Substitutions in a minibinder against a Bacillales glutathione peroxidase

A loop tryptophan was the most distinctive residue of this site on glutathione peroxidase from Bacillales, offering both a broad aromatic face and a hydrogen bond donor. The binder was a helical miniprotein of 92 residues. All structures and effects described here were computed, not measured.

Target sequence: MTTVYDFTVEKADGDKYSMDNYRGKPLVIVNTASKCGFTSQFKELQELYDEYKGKGLVILGFPSDNFNNQEFAEMGQTMAFCELNYGVTFPMFSKVNVKGNAIEPLFSYLTSQKKGMITEGIKWNFTKFVIDRDGNIVERFAPQTAPIKMKKVIECIVQ

Starting binder: SEKELIIKIAERFRKLFKEVLERNPDDKDFALAFGDLEKVVENLKKALKDEKSSEEEEEEKLSDFKDAVIFMLEIAIDKGMAELVIEIALNQ

A model of the two together, with the target as the first chain:
């Protein structure tokens, strides 16, 4: 049976990284974009990370340019933007596709397990998936939903 | 022309969602999403008006426009605004 832990992702420096390294940890997985109208969500994500990382929470940011090309071409620019403007310290990964034929396998899995309202796919930047310590995808939050709205489910899964 | 029609359609969607926002001015989530739609519409118009734009670039901007409209519709449904969207669309 496929789980979130069966996937390999690419860290911002290009290194391959198994999701199995996050086994047992509560996770938030989010597709991001540095030039999006929702970039203030980086600040709220960082605040949640700061509040719950001591209880094991990890937030995994996956940049994408799939929606209106709202991401930098080079990962160094993305990393600098996130750090300088929002103080991001949670893991950020290499830019990925979150829709279409070349969709990142992790995101294909996530959307198959937690579908959107009208269709299965990711609809815009800042879609958030919450994963409990057992690797169950317990909730999907739409792009317009502020990260602080995740706090109740995060409190449940960090126990 | 086909490009002129596409531009007119894009402007009608922008006007539609602008009116939804005007009737719900305190909805910050909708306002932020509408801001992205405006950028998408402007990028599409620029690509279609620029003689140097490739067919690939034009198709990409049209795809971005379709995604943004679908996103705006999902927000409207999520916030209970579906009937308002229909009403405004039918009166344009």
């Amino acid at each position: 049976m496929t789980t979130v832990y069966d996937f390999t992702v690419e860290k911002a420096d290009g290194d391959k990284y198994s999701m199995d390294n996050y086994r047992g940890k509560p996770l938030v997985i989010v597709n991001t974009a540095s030039k999006c109208g929702f970039t203030s969500q980086f600040k709220e994500l960082q605040e949640l990370y700061d509040e719950y990382k001591g209880k094991g929470l990890v937030i995994l940011g996956f940049p994408s340019d799939n929606f209106n090309n709202q991401e930098f071409a080079e990962m160094g620019q993305t990393m600098a933007f996130c750090e300088l403007n929002y103080g991001v310290t949670f893991p950020m990964f290499s830019k990925v596709n979150v829709k279409g034929n070349a969709i990142e396998p992790l995101f294909s899995y996530l959307t198959s397990q937690k579908k959107g309202m009208i269709t299965e796919g990711i609809k815009w930047n800042f879609t958030k998936f919450v994963i409990d310590r057992d690797g169950n995808i317990v909730e999907r939050f739409a792009p317009q939903t502020a990260p602080i709205k995740m706090k109740k489910v995060i409190e449940c899964i960090v126990q | 022309s086909e490009k002129e029609l596409i531009i007119k359609i894009a402007e009608r969607f922008r006007k539609l969602f602008k009116e939804v926002l005007e009737r719900n001015p305190d909805d910050k989530d909708f306002a932020l999403a509408f801001g992205d739609l405006e950028k998408v519409v402007e990028n599409l118009k620029k690509a279609l008006k620029d003689e140097k734009s490739s067919e690939e670039e034009e198709e990409e901007k049209l795809s971005d426009f379709k995604d943004a409209v679908i996103f705006m519709l999902e927000i409207a449904i999520d916030k209970g605004m579906a009937e308002l969207v229909i009403e405004i669309a039918l009166n344009q």

That tryptophan, target W124, met binder D36 and V40 from helix 2, and D67, A68 and F71 from helix 3. Helix 3 also reached target N68 through D64, and target I118 and K123 through E74. Each variant was made from, and compared with, the best design up to that point, called the parent sequence. All substitutions were in the binder.

1. Once D67S was introduced, the predicted interaction with the target weakened. The aspartate on helix 3 had formed a salt bridge with target K99 and rested against target F67 and W124, while serine kept only F67. Binder D36 also lost its hydrogen bond to the backbone of target G37. In this background, serine apparently offered nothing to offset those losses, and it was dropped.

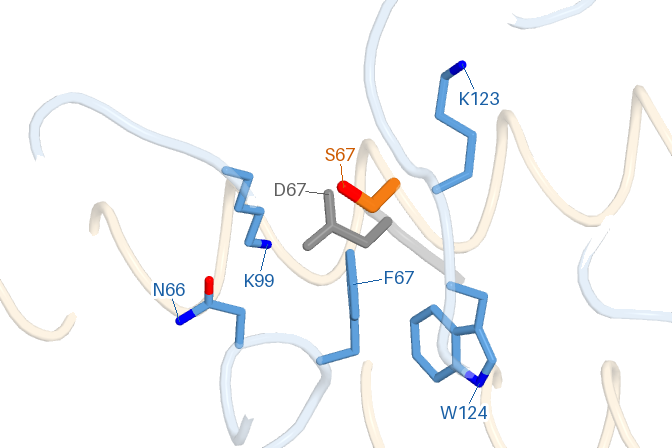
D67S with target N66, F67, K99, K123 and W124, showing the old side chain in gray, the new one in orange and target residues in blue. In every panel, a dashed line is a polar contact in that particular model; the text follows the consensus of the predictions, so the two can differ.

2. Provided V40A was present, the binder's hold was predicted to tighten. Valine had leaned on target N68 and W124, whereas alanine only grazed N68. Binder D36 gained a backbone hydrogen bond with target N68, although binder N43 and E74 lost bonds to target N68 and I118, respectively. The smaller side chain may have let helix 2 settle more comfortably. V40A was carried forward.

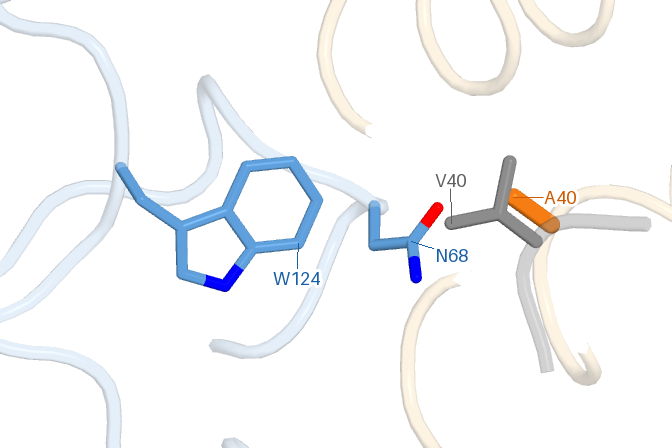
V40A beside target N68 and W124.

3. L5E with D36E rendered the binder more potent than the parent sequence in the prediction. Position 5, on helix 1, had no lasting target contact in either form. E36 reproduced the aspartate's hydrogen bonds with target G37, N68, Q70 and W124, while binder E74 gained bonds to the backbone of target M117 and I118. The longer acid perhaps allowed better seating, but neither substitution was tested alone. Both were kept.

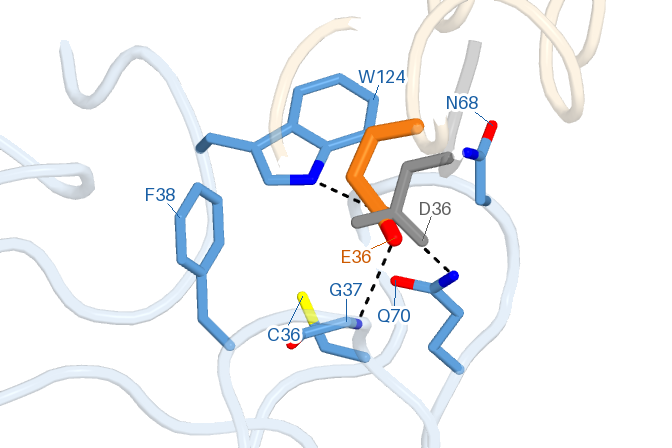
D36E among target C36, G37, F38, N68, Q70 and W124.

4. The computed binding call for A68V with E74F was essentially no change. On helix 3, valine touched target W124 as alanine had. Phenylalanine stayed against target M117, I118 and K123 but gave up the glutamate's backbone hydrogen bonds and its salt bridge to K123. Nonpolar contact may have compensated. Neither substitution was kept.

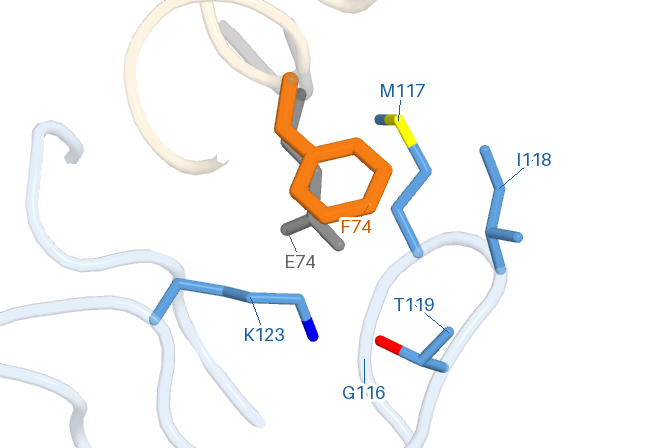
E74F near target M117, I118, T119 and K123.

5. Once L84D was introduced, the modelled interaction persisted about as before. Neither residue at this helix 4 position engaged the target steadily, which probably explained the indifference to a new charge. Binder E74 lost its bond to the backbone of target M117 at no evident cost. The parent sequence stood.

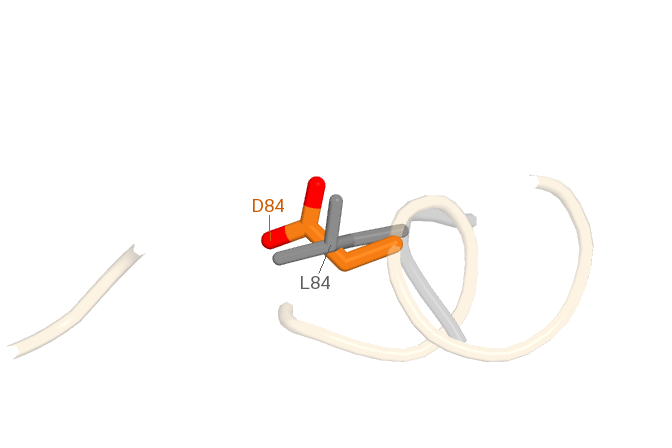
L84D, with no target residue close enough to draw.

6. With D64L present, the binder's hold was predicted to loosen sharply. The aspartate on helix 3 had hydrogen bonded to the backbone of target N68. Leucine lay against target F67, N68 and W124 but could not make that bond, and binder E36 lost its bond to W124. The added hydrophobic contact seemed a poor exchange for these polar links, and D64L was discarded.

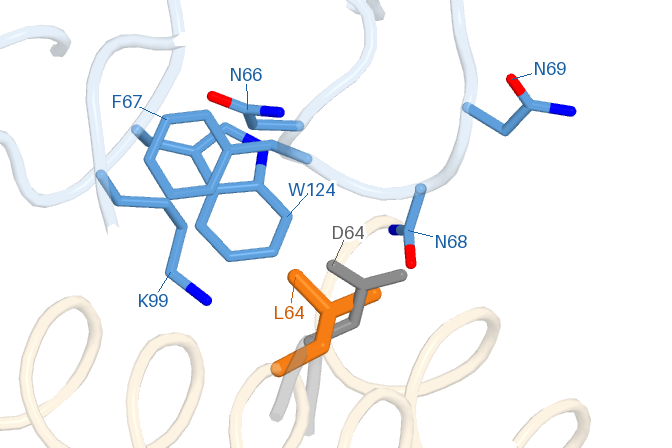
D64L near target F67, N68, K99 and W124.

7. N43Y with D64F left the binder far less potent in the prediction. Tyrosine on helix 2 merely brushed target N68, like the asparagine before it. F64 contacted target N68 and W124 without the backbone bond, and binder E36 lost its bonds to target G37 and W124. The resemblance to D64L suggested position 64 as the cause, without clearing N43Y. Both were dropped.

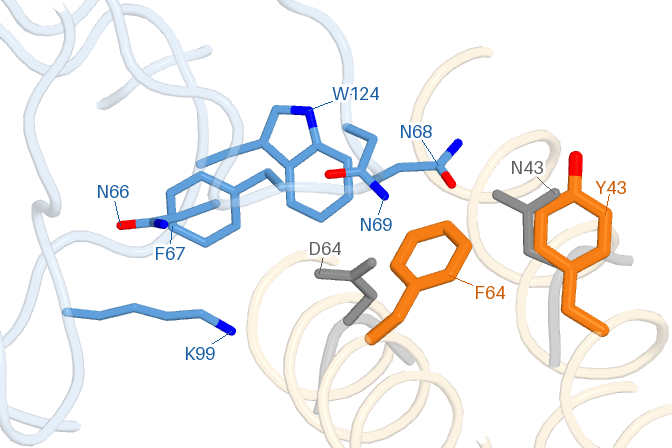
D64F and N43Y with target F67, N68, N69, K99 and W124.

8. For A33G with F71L, the predicted binding call was no real change. Position 33 on helix 2 remained at the fringe of target F38. L71 retained the phenylalanine's contacts with target W124 and P143 but not F38 or K123, suggesting that a smaller hydrophobe could suffice here. The parent sequence was retained.

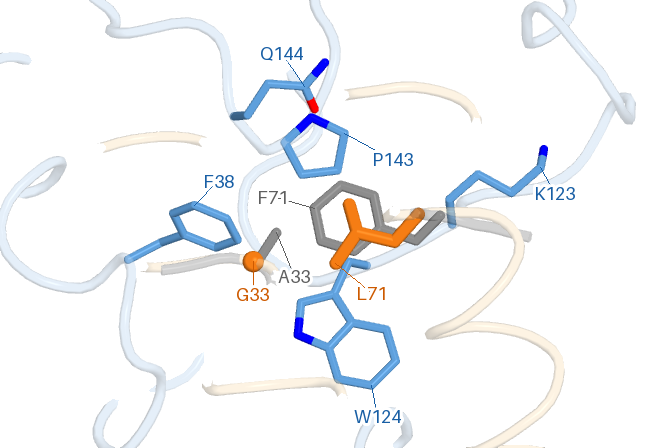
F71L and A33G with target F38, K123, W124, P143 and Q144.

9. Once E36Y, D64L and F71H were introduced, the predicted interaction weakened greatly. The binder could not be placed reliably, so no new contacts could be read. The variant removed the acids that bonded to target G37, N68, Q70 and W124, and made a hydrophobic position more polar. D64L had been damaging alone, but the others' shares were unknown. None was kept.

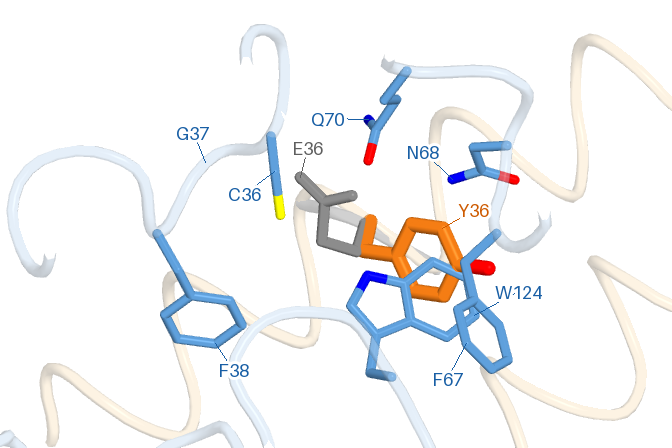
E36Y laid onto the parent sequence's pose, near target G37, N68, Q70 and W124.

10. With K39I, K46E and E51P present, the binder's grip was expected to stay about level. On helix 2, lysine 39 had skimmed target K35, G37, N68 and Q70, while isoleucine settled against N68. Binder position 46 on the same helix and loop position 51 made no sustained target contact before or after. The parent sequence stayed.

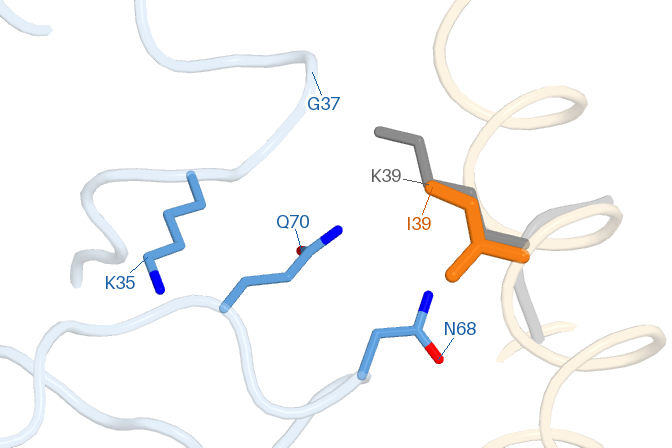
K39I with target K35, G37, N68 and Q70.

11. L32Q with K39Q made the modelled binder much less potent. On helix 2, Q32 still met target F38 and Q39 gained a hydrogen bond to target Q70, so the contacts did not explain the drop. Possibly a polar amide suited the aromatic ring less well than leucine had. Both were discarded.

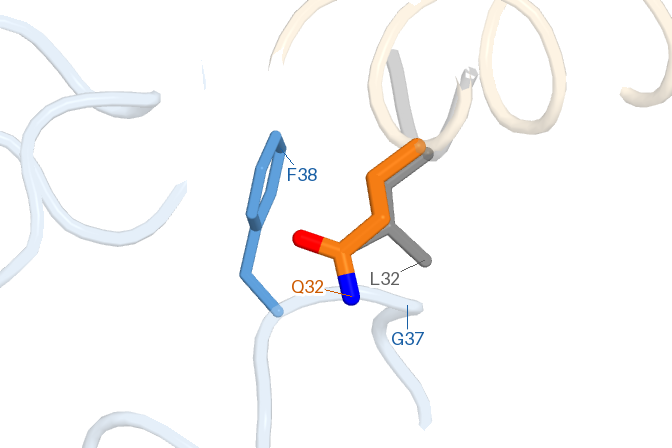
L32Q beside target G37 and F38.

12. The computed binding call for N43L, D67S and A68G together was a gain. L43 made fuller contact with target N68, while G68 drew back from target W124. S67 gave up target W124 and the K99 salt bridge, as in variant 1, but now hydrogen bonded to the backbone of target K123. Binder I70 also reached target I118, and binder E74 bonded to the backbone of target T119. Smaller side chains may have let helix 3 sit closer, though no single substitution could be credited. All three entered the parent sequence.

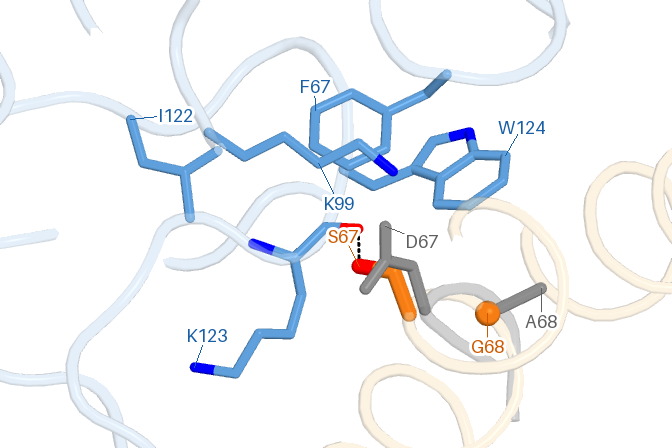
D67S and A68G with target F67, K99, I122, K123 and W124.

13. Once D64K and S67W were introduced, the predicted interaction became far weaker, with no dependable placement of the binder. In the parent sequence, D64 bonded to the backbone of target N68 and now also paired with target K99. Lysine would plausibly repel K99, and tryptophan might crowd the spot where serine had reached target K123. Neither was kept.

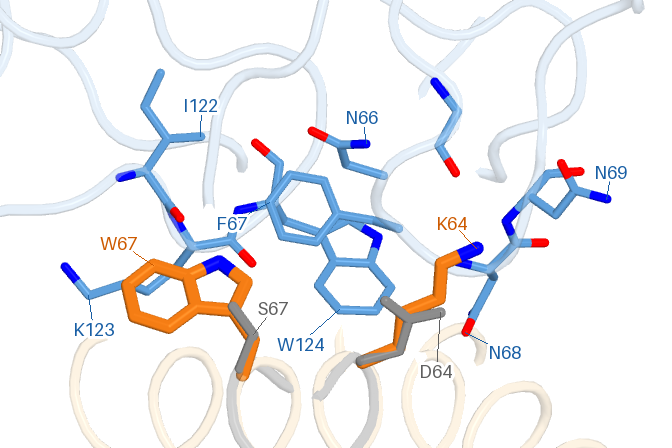
S67W and D64K laid onto the parent sequence's pose, near target F67, N68, K123 and W124.

14. With E36V and L43D present, the computed hold loosened greatly. Valine still touched target W124 but could form none of the glutamate's side-chain hydrogen bonds. D43 lost the leucine's contact with target N68, and binder D64 and S63 lost their bonds to target N68 and K99, respectively. The disruption appeared to spread to helix 3, and the pair was dropped.

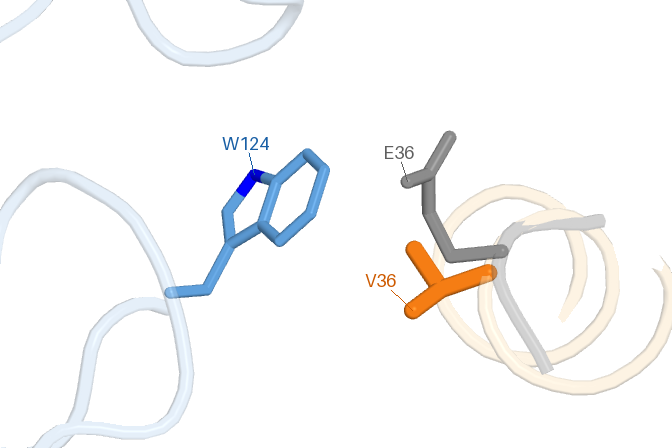
E36V beside target W124, with the old binder laid onto the new pose.

15. D29V left the binder about equally potent in the prediction. Aspartate and valine on helix 2 both rested against target Q144, so that contact apparently needed no charge. Binder E74 lost its bond to target T119 with little consequence. The parent sequence stood.

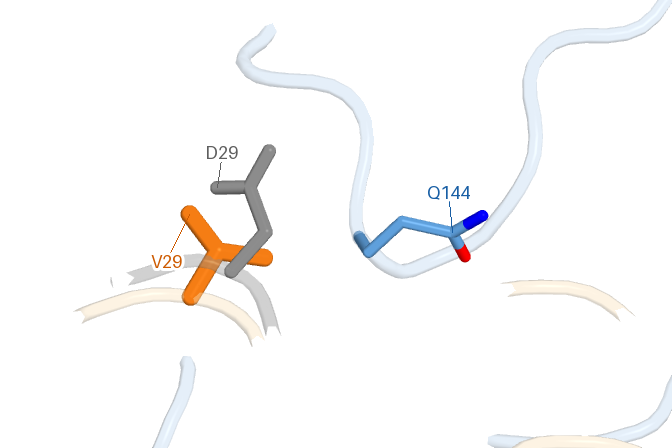
D29V beside target Q144.

16. The predicted binding call for A33V with E74I was a large loss. V33 only grazed target F38 and Q144. I74 stayed against target M117, I118 and K123 without the glutamate's hydrogen bonds or salt bridge, and binder S67 and F71 lost their links to K123. Since E74F had been tolerated in variant 4, the missing charge was probably not the whole story, and branching at either position may have disturbed the fit. Both were discarded.

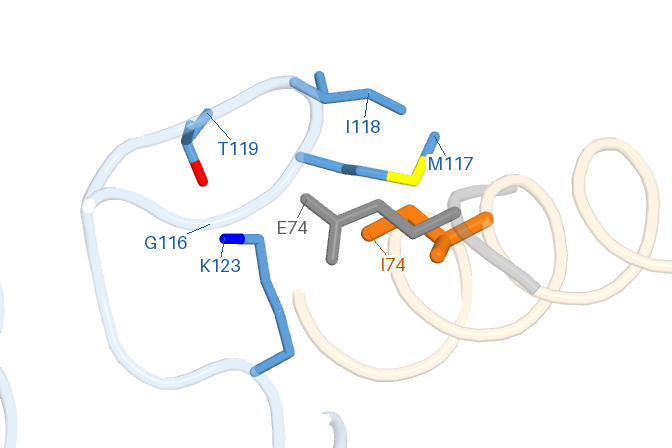
E74I near target M117, I118, T119 and K123.

17. Once K39Y and S67Q were introduced, the modelled interaction weakened severely. Y39 lay against target N68, as the tolerated isoleucine had. Q67 touched target F67 and W124 but lost the serine's bond to the K123 backbone, while binder E74 lost bonds to target M117 and T119. Extra bulk may have displaced helix 3, though the two effects were not separated. Neither was kept.

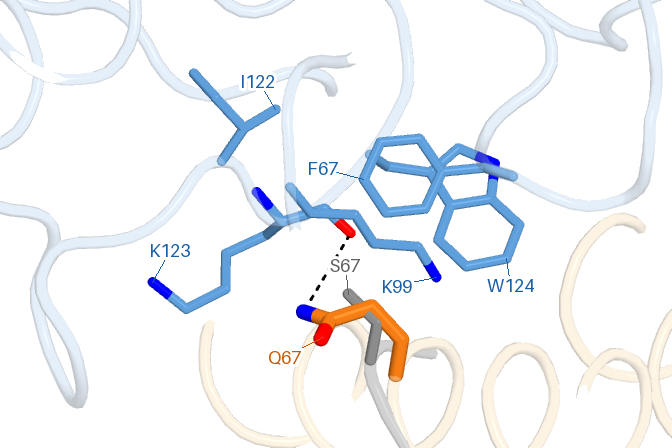
S67Q with target F67, K99, I122, K123 and W124.

The best design overall was variant 12, carrying L5E, D36E, V40A, N43L, D67S and A68G. It was predicted to bind far better than the starting binder, with a confidently modelled interface.

Final binder: SEKEEIIKIAERFRKLFKEVLERNPDDKDFALAFGELEKAVELLKKALKDEKSSEEEEEEKLSDFKSGVIFMLEIAIDKGMAELVIEIALNQ

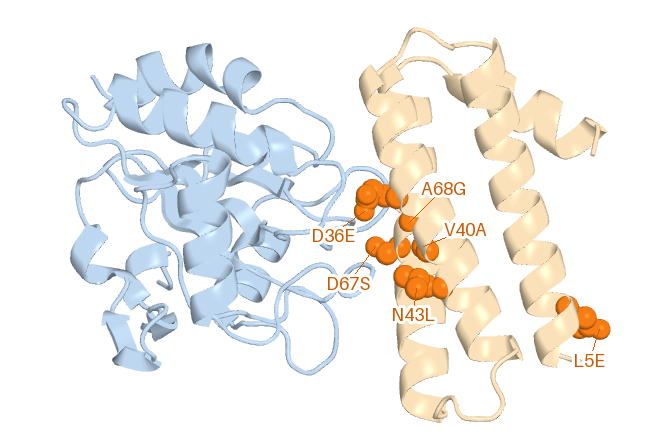
The whole final complex, with the target pale blue, the binder pale orange and side chains that differ from the start as orange spheres.

For this target, the predictions favored acids at binder positions 36 and 64. Glutamate 36 bonded with target G37, N68, Q70 and W124, and aspartate 64 with target K99 and the N68 backbone. Glutamate also suited position 74, against target K123 and the backbone from M117 to T119, although phenylalanine passed in one pairing. Nonpolar contact came from binder L32 on target F38, binder L43 on target N68, binder I70 and I77 around target I118, and phenylalanine or leucine at 71 on target W124 and P143.

Near the target tryptophan, the predictions favored small side chains: alanine at binder 40, and serine at 67 when accompanied by G68 and L43. They argued most clearly against trading binder D64 for a hydrophobe. On the less direct evidence of combined substitutions, they also disfavored lysine at 64, losing the acid at 36, bulky residues at 67, glutamine at 32 and isoleucine at 74.